User: Which surface of the target, the PH domain of rat insulin receptor substrate 1, does this nanobody cover?

Target sequence: DVRKVGYLRKPKSMHKRFFVLRAASEAGGPARLEYYENEKKWRHKSSAPKRSIPLESCFNINKRADSKNKHLVALYTRDEHFAIAADSEAEQDSWYQALLQLHN

Starting nanobody: QVQLVESGGGLVQAGGSLRLSCAVSGRTISDLDMGWFRQAPGKEREFVAGISGDGSMRYVADSAKGRFTISRDNAKNSVYLQMDSLKPEDTALYYCAAVPADDGYYSRDEEDFSYWGQGTQVTVSS

Co-folded model of the target and the binder:
Amino acid sequence: DVRKVGYLRKPKSMHKRFFVLRAASEAGGPARLEYYENEKKWRHKSSAPKRSIPLESCFNINKRADSKNKHLVALYTRDEHFAIAADSEAEQDSWYQALLQLHN
Amino acid sequence: QVQLVESGGGLVQAGGSLRLSCAVSGRTISDLDMGWFRQAPGKEREFVAGISGDGSMRYVADSAKGRFTISRDNAKNSVYLQMDSLKPEDTALYYCAAVPADDGYYSRDEEDFSYWGQGTQVTVSS
Repeated sequence: DVRKVGYLRKPKSMHKRFFVLRAASEAGGPARLEYYENEKKWRHKSSAPKRSIPLESCFNINKRADSKNKHLVALYTRDEHFAIAADSEAEQDSWYQALLQLHN
Repeated sequence: QVQLVESGGGLVQAGGSLRLSCAVSGRTISDLDMGWFRQAPGKEREFVAGISGDGSMRYVADSAKGRFTISRDNAKNSVYLQMDSLKPEDTALYYCAAVPADDGYYSRDEEDFSYWGQGTQVTVSS
């Protein structure tokens, strides 16, 4: 069950990737943030996401900034800190709020 | 400019140990997030272990926990992967990778790494 989609950047590489935020569902599993190379790959039924981060594995989700990226959202898990970079404060906040709604 | 050279691979019997080295030139490892990845024949490349530029964050993939240890030596500008209790399924080409360190987080996604070595082969026989 798709709740939000859009292009965001991976912070270190700055590659644009197509992100998909999914709610928990019986068929799809727990709520999770996924990304694909591009939207076309997501629409192709046989394609798998490049990564899938279960929101239940996150102990914290924060808005952040660093020297290169002013509008980050970071998802903190035991095994990594996964981050997305938005192009504006409005986009950052929109993704942050959507993630919080599914995380809580 | 930044170059990574892996060494220490080879043939070893199951249960044995190997230590992989990644010598870095062109930049101090304290400025780099470093990682080890591996790719077995017919499989996708996967994260094995990583260490942040300041050394405060270390990660080991679940498949290697308890058996592999990542470490670094700033004086030699090198990163190491100590591999103990090796299994045939550890057979793979092992790559060292690096990316400029960012404040406050470490990513294990291979696409986030900018510099890659050419790899060193590890073969574990039964």

Expert: It covers several strands and neighboring loops, mainly with CDR3. Numbering each chain sequentially, without an antibody scheme, the target offers a basic patch (Lys10, Lys12, Arg17, Arg51), a stretch from acidic Asp79 and Glu80 through His81 to Ala83, and Arg64 near Asp66. All structures and effects here come from prediction, not measurement, and real binding may differ.

User: Take the starting design as the reference, replaced whenever a candidate improves on it. What do the CDR3 substitutions Glu111Asp and Asp112Met do?

Expert: Together they are predicted to diminish binding. In the reference, Glu111 forms a salt bridge with the target's Arg17 and a hydrogen bond with Tyr35, while Asp112 pairs with Lys10. The candidate has no reliable placement. Shortening one acid and removing the other may both weaken the hold on the basic patch.

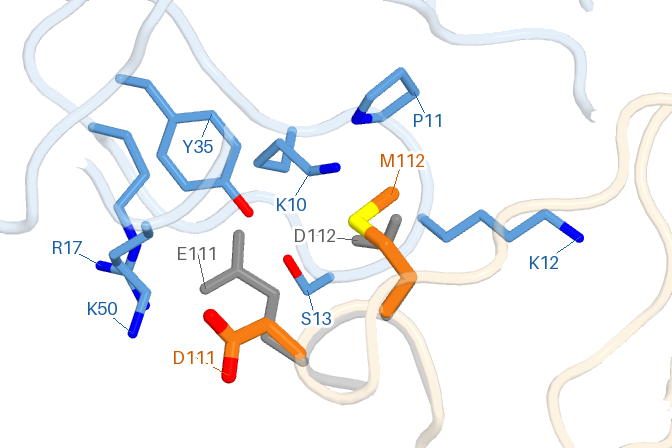
Glu111Asp and Asp112Met overlaid on the reference pose near Lys10 and Arg17, with old side chains gray, new ones orange and target residues blue. In every panel, a dashed line is a polar contact in that particular model; the text counts only contacts that most of the models share.

User: What about Val99Ala with Tyr105Asn, also in CDR3?

Expert: This pair is computed to be favorable and becomes the reference. Ala99 only grazes the target's Lys12, which valine rested against. Asn105 gives up tyrosine's contacts with Pro11, His81 and Ala83, but gains a backbone hydrogen bond to Lys12. Smaller residues may let the loop settle better, though neither can be credited alone.

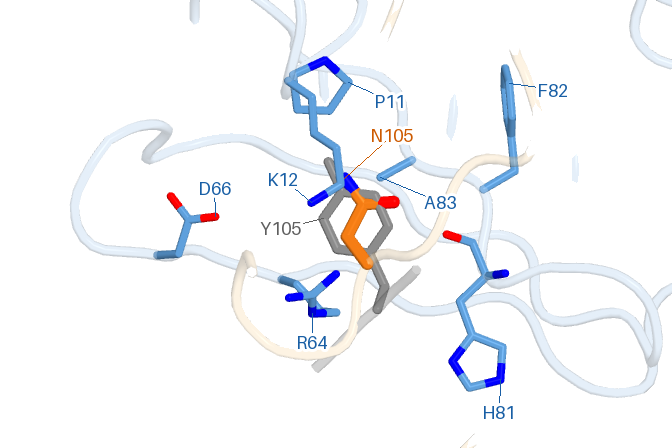
Tyr105Asn near the target's Pro11, Lys12, His81 and Ala83.

User: And Tyr106Leu, one position along?

Expert: It is expected to reduce affinity sharply. Tyr106 pairs backbone to backbone with the target's His81, and with leucine the predicted complex becomes uncertain. Leucine could make the same bond, so the contacts don't explain this; the tyrosine may help shape the loop.

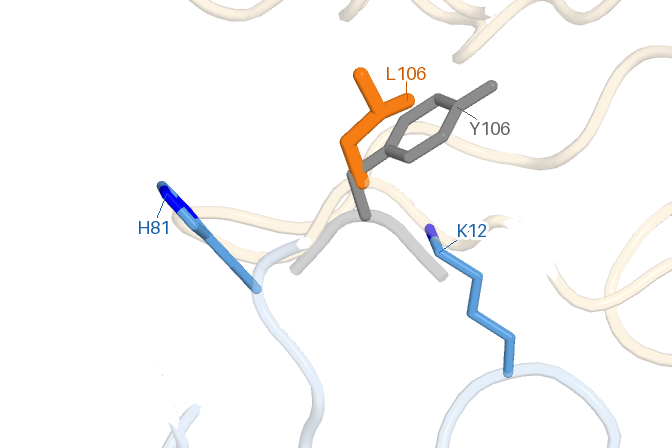
Tyr106Leu overlaid on the reference pose, beside the target's Lys12 and His81.

User: How do Asp102Ile, Asp103Pro and Asn105Ile fare in CDR3?

Expert: They are predicted to boost binding greatly, making this the new reference. Both aspartates sat near the target's Asp66, so replacing them probably relieves repulsion. Ile102 lies against Pro11, Lys12 and Asn69, and Pro103 keeps the backbone hydrogen bond to Arg64. Ile105 retains the bond to Lys12 while nestling against Arg64 and Ala83. The binder's Ser107 also engages Glu80 and Phe82. The gain belongs to the set as a whole.

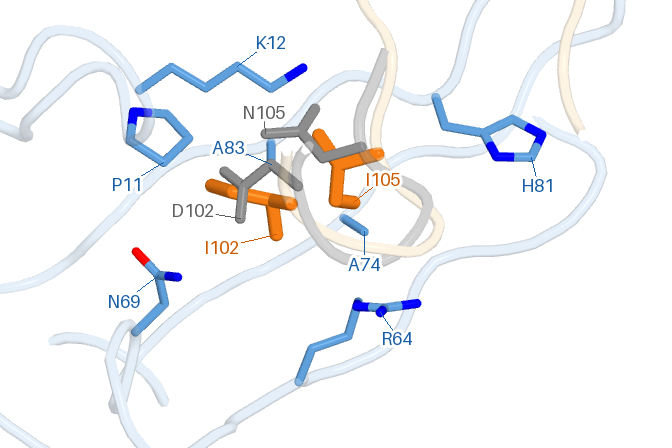
Asn105Ile and Asp102Ile among the target's Pro11, Lys12, Arg64 and Ala83.

User: What happens with Asp33Tyr in CDR1, plus Tyr106Trp and Arg108Leu?

Expert: The combination is computed to be highly unfavorable, with no dependable binding geometry. It removes Asp33's salt bridge to the target's Lys12, takes Arg108's positive charge away from Asp79 and Glu80, and enlarges the residue that pairs with His81. Any of these could be responsible.

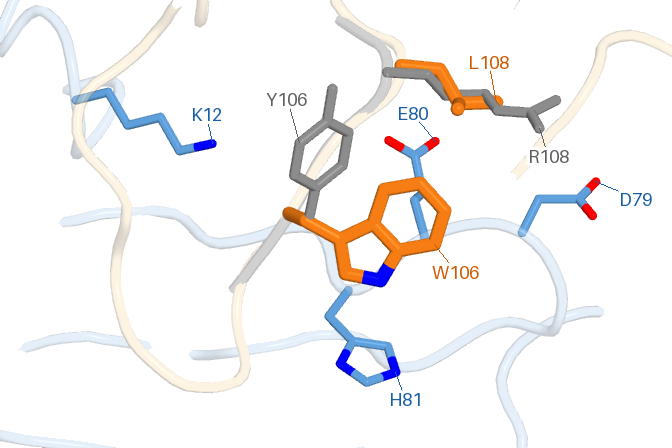
Tyr106Trp and Arg108Leu near the target's Asp79, Glu80 and His81.

User: What does Ile105Thr do by itself?

Expert: It is predicted to be strongly deleterious. Threonine still hydrogen-bonds to the target's Lys12 and touches Ala83, but loses the contact with Arg64, and the binder's Ser107 lets go of Glu80 and Phe82. Isoleucine's longer nonpolar side chain probably fills this space better.

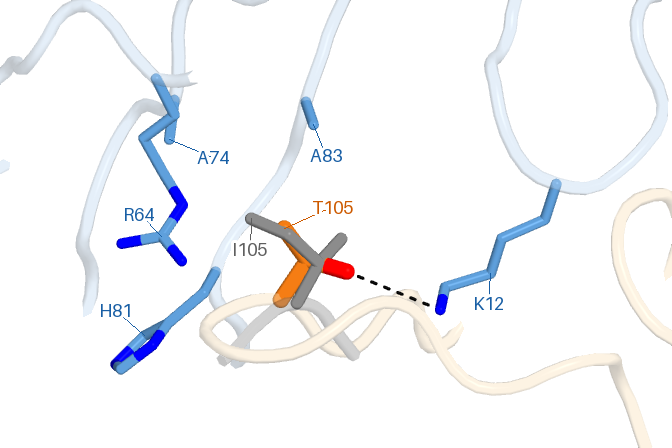
Ile105Thr between the target's Lys12, Arg64 and Ala83.

User: How about Pro103Ile, Tyr106Arg and Ser114Pro, all in CDR3?

Expert: Affinity is expected to fall steeply. Ile103 keeps the backbone bond to the target's Arg64, Arg106 keeps the His81 pairing and reaches Arg78's backbone, and Pro114 leans on Ser13. However, the binder's CDR2 residues Met57 and Tyr59 lose their contacts with His81, Asp79 and Glu80, suggesting that the new contacts come at the cost of overall fit.

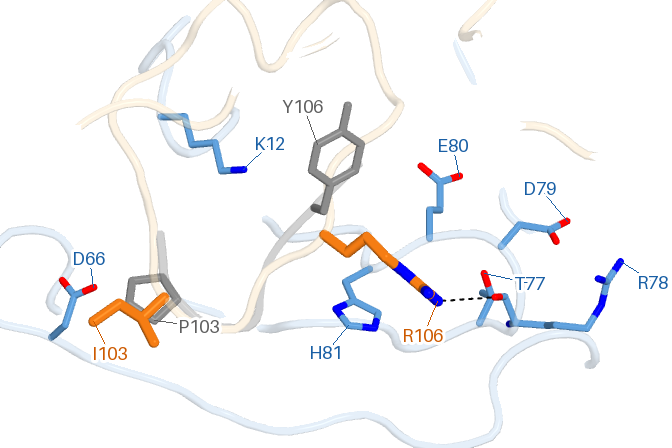
Tyr106Arg and Pro103Ile with the target's Asp66, Arg78 and His81.

User: What about Ser114Asn alone?

Expert: That substitution is predicted to diminish binding, so the reference stands. Both serine and asparagine merely brush the target's Lys12 and Ser13. The binder's Asp112 stops resting against Lys12, but the contacts otherwise offer little explanation.

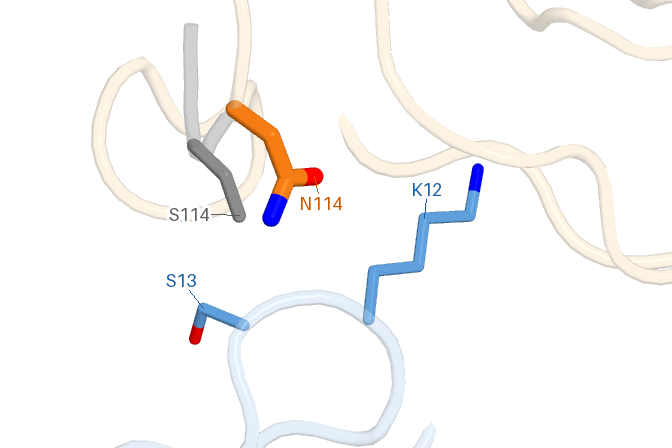
Ser114Asn near the target's Lys12 and Ser13.

User: And Gly53Ser, in CDR2?

Expert: This one is predicted to be beneficial, and the reference now carries it. Neither residue makes a lasting contact with the target, so the interface doesn't account for the gain. Serine allows fewer backbone conformations than glycine and might steady CDR2.

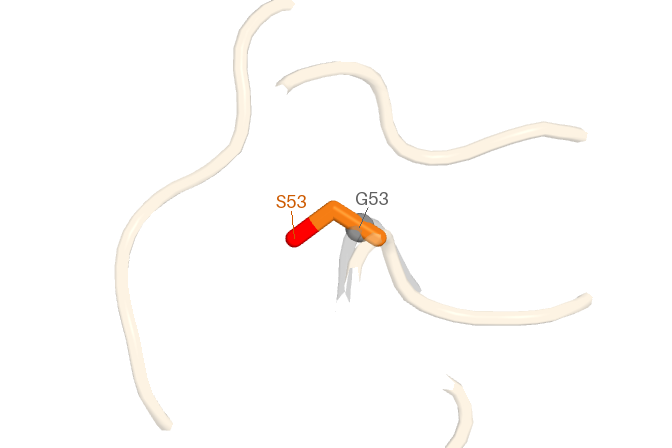
Gly53Ser, with no target residue close enough to be drawn.

User: What follows from Ile102Gly with Pro103Asp?

Expert: The pair is computed to be very unfavorable. Gly102 has no side chain to lay against the target's Pro11 and Lys12. Asp103 keeps the Arg64 bond and adds one to Ser67's backbone, but puts negative charge beside Asp66 again. The binder's Ile105 also loses its bond to Lys12. Lost packing and repulsion may both contribute.

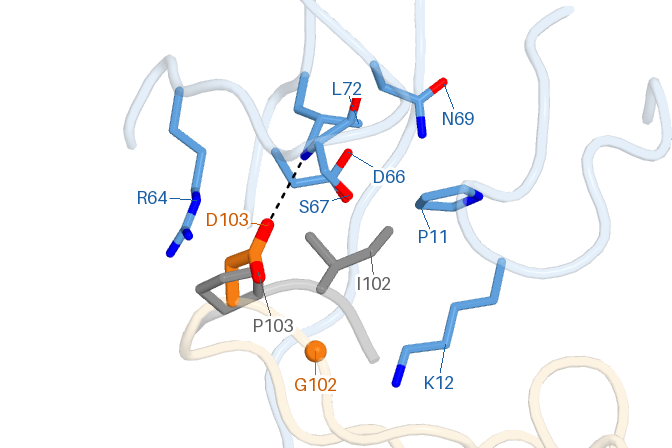
Pro103Asp and Ile102Gly near the target's Pro11, Lys12, Arg64 and Asp66.

User: How does a candidate with Met57Ile, Pro103Asp and Ile105Tyr compare?

Expert: It is expected to reduce affinity greatly, and its position on the target is unresolved. In the reference, Met57 touches the target's His81, Pro103 bonds to Arg64, and Ile105 fits against Arg64 and Ala83. An acid near Asp66 and a bulky ring at 105 are plausible liabilities, but their effects are entangled here.

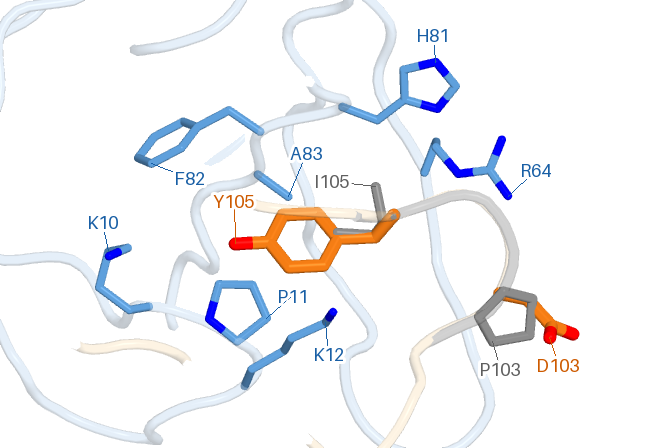
Ile105Tyr and Pro103Asp near the target's Arg64, His81 and Ala83.

User: And Ile105Tyr without the other two?

Expert: Alone, it too is predicted to be strongly deleterious. Tyrosine spreads across the target's Lys12, His81, Phe82 and Ala83 and bonds to Ala83's backbone. Yet the Arg64 contact and the backbone bond to Lys12 disappear, as does the hold of the binder's Ser107 on Glu80 and Phe82. The ring may be too large for the loop to seat properly.

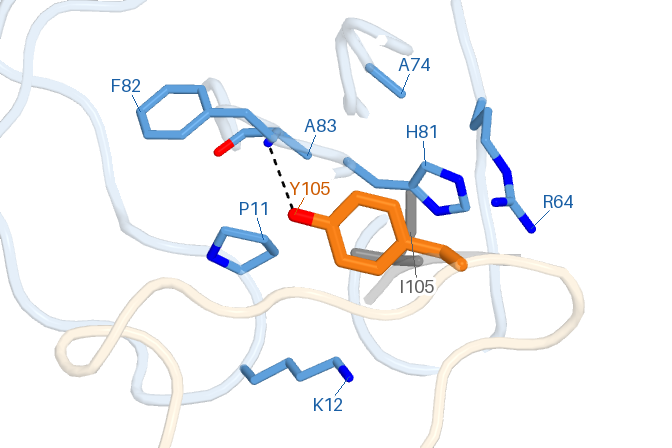
Ile105Tyr among the target's Lys12, His81, Phe82 and Ala83.

User: What does Ile105Thr do now that the reference has Ser53?

Expert: Again it is predicted to diminish binding severely. This time no trustworthy arrangement emerges to compare with isoleucine's fit against the target's Arg64 and Ala83. Ser53 apparently cannot compensate for a smaller, more polar residue here.

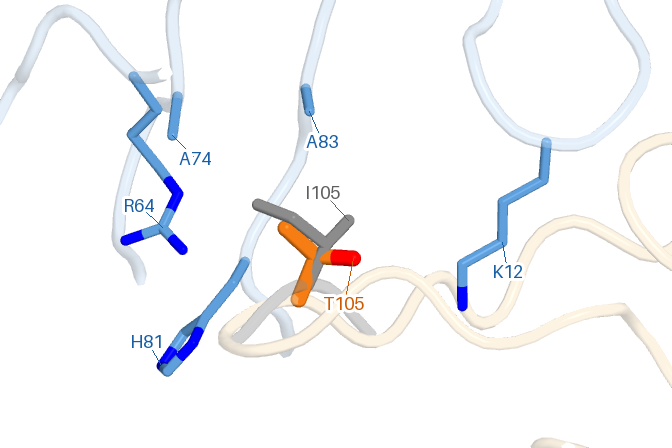
Ile105Thr near the target's Lys12, Arg64 and Ala83.

User: What about Pro100Ile, Ser107Asp and Asp112Glu in CDR3?

Expert: These are computed to be unfavorable together. Position 100 stays at the fringe of the target's Lys12. Asp107 gains salt bridges to Lys10 and Arg51, but trades serine's hydrogen bond with Glu80 for a like-charge encounter. Glu112 bonds to Lys12 and Ser13 but loses aspartate's salt bridge with Lys10. Extra acid may suit the basic patch poorly where Glu80 borders it.

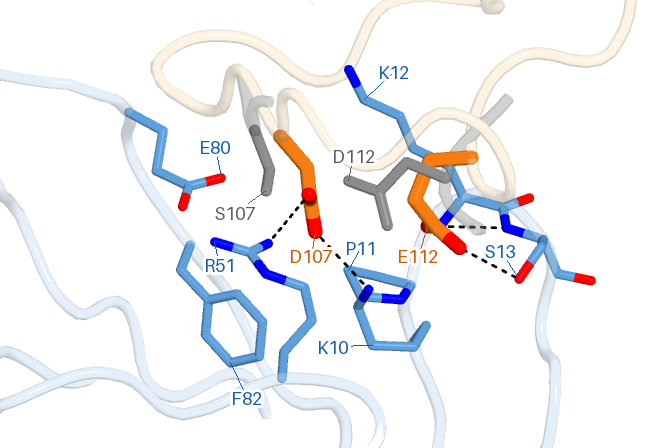
Ser107Asp and Asp112Glu near the target's Lys10, Ser13, Arg51 and Glu80.

User: What if Ile102Asp restores the starting residue there?

Expert: A large drop in affinity is expected. Aspartate only skims the target's Pro11 and Lys12, where isoleucine sat snugly, and the binder's Ile105 loses its Lys12 bond and Arg64 contact. This isolates position 102 and suggests that its nonpolar packing supports the neighboring loop.

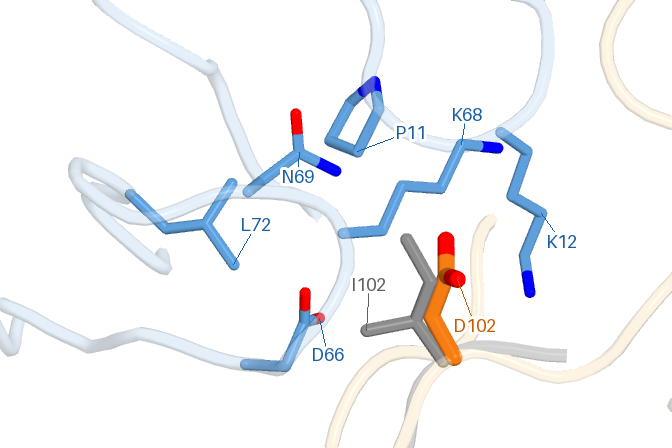
Ile102Asp near the target's Pro11, Lys12 and Lys68.

User: And Ile102Arg with Gly104Ser and Ser107Glu?

Expert: The set is predicted to be highly deleterious, leaving no convincing docked structure. Arg102 brings positive charge toward the target's Lys12, and Glu107 brings negative charge toward Glu80. Ser104 adds a side chain where glycine's backbone bonds to Arg64 and His81. Each could disturb the fit.

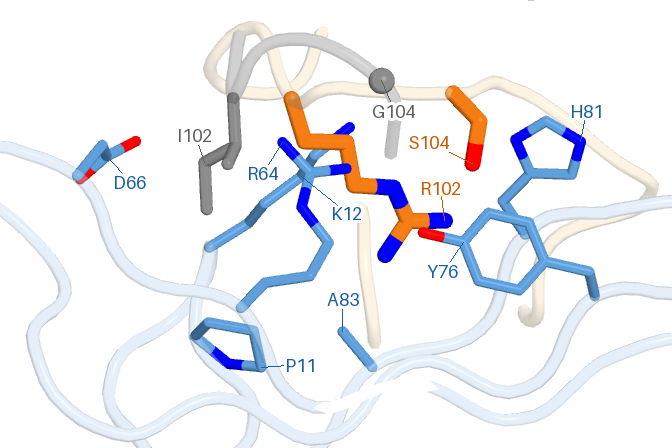
Ile102Arg and Gly104Ser overlaid on the reference pose, near the target's Lys12, Arg64 and His81.

User: Which design comes out best overall?

Expert: The reference carrying Gly53Ser, Val99Ala, Asp102Ile, Asp103Pro and Tyr105Ile, the last reached by way of asparagine. It is expected to enhance affinity greatly over the start, and its interface is predicted with confidence.

Final sequence: QVQLVESGGGLVQAGGSLRLSCAVSGRTISDLDMGWFRQAPGKEREFVAGISSDGSMRYVADSAKGRFTISRDNAKNSVYLQMDSLKPEDTALYYCAAAPAIPGIYSRDEEDFSYWGQGTQVTVSS

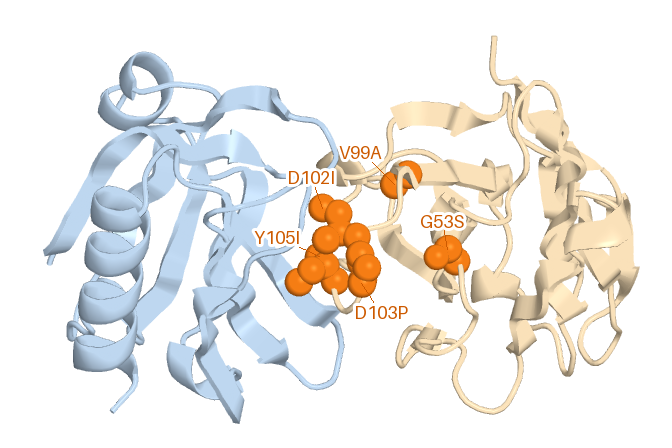
The final complex, with the target pale blue, the binder pale orange and side chains that differ from the start as orange spheres.

User: So what does this target want from a binder?

Expert: The predictions favor a CDR3 that combines nonpolar packing with backbone hydrogen bonds. Isoleucine at 102 covers the target's Pro11 and Lys12, and isoleucine at 105 fits against Arg64 and Ala83; single substitutions support both. Pro103, Gly104 and Tyr106 supply backbone bonds to Arg64 and His81, although among these only the tyrosine is tested alone.

Around that core, the favored design matches charges. The binder's Asp33, Asp109, Glu111 and Asp112 meet the target's Lys12, Lys10, Arg17, Lys50 and Arg51, while Arg108 and neutral Ser107 face Asp79 and Glu80. Serine is preferred to glycine at 53 and to asparagine at 114, for unclear reasons.

The predictions argue against aspartate at 102, threonine or tyrosine at 105, and leucine at 106. On weaker evidence from combined substitutions, they also discourage acids at 103 and 107, beside the target's Asp66 and Glu80, and losing the charges at 33, 108 or 112.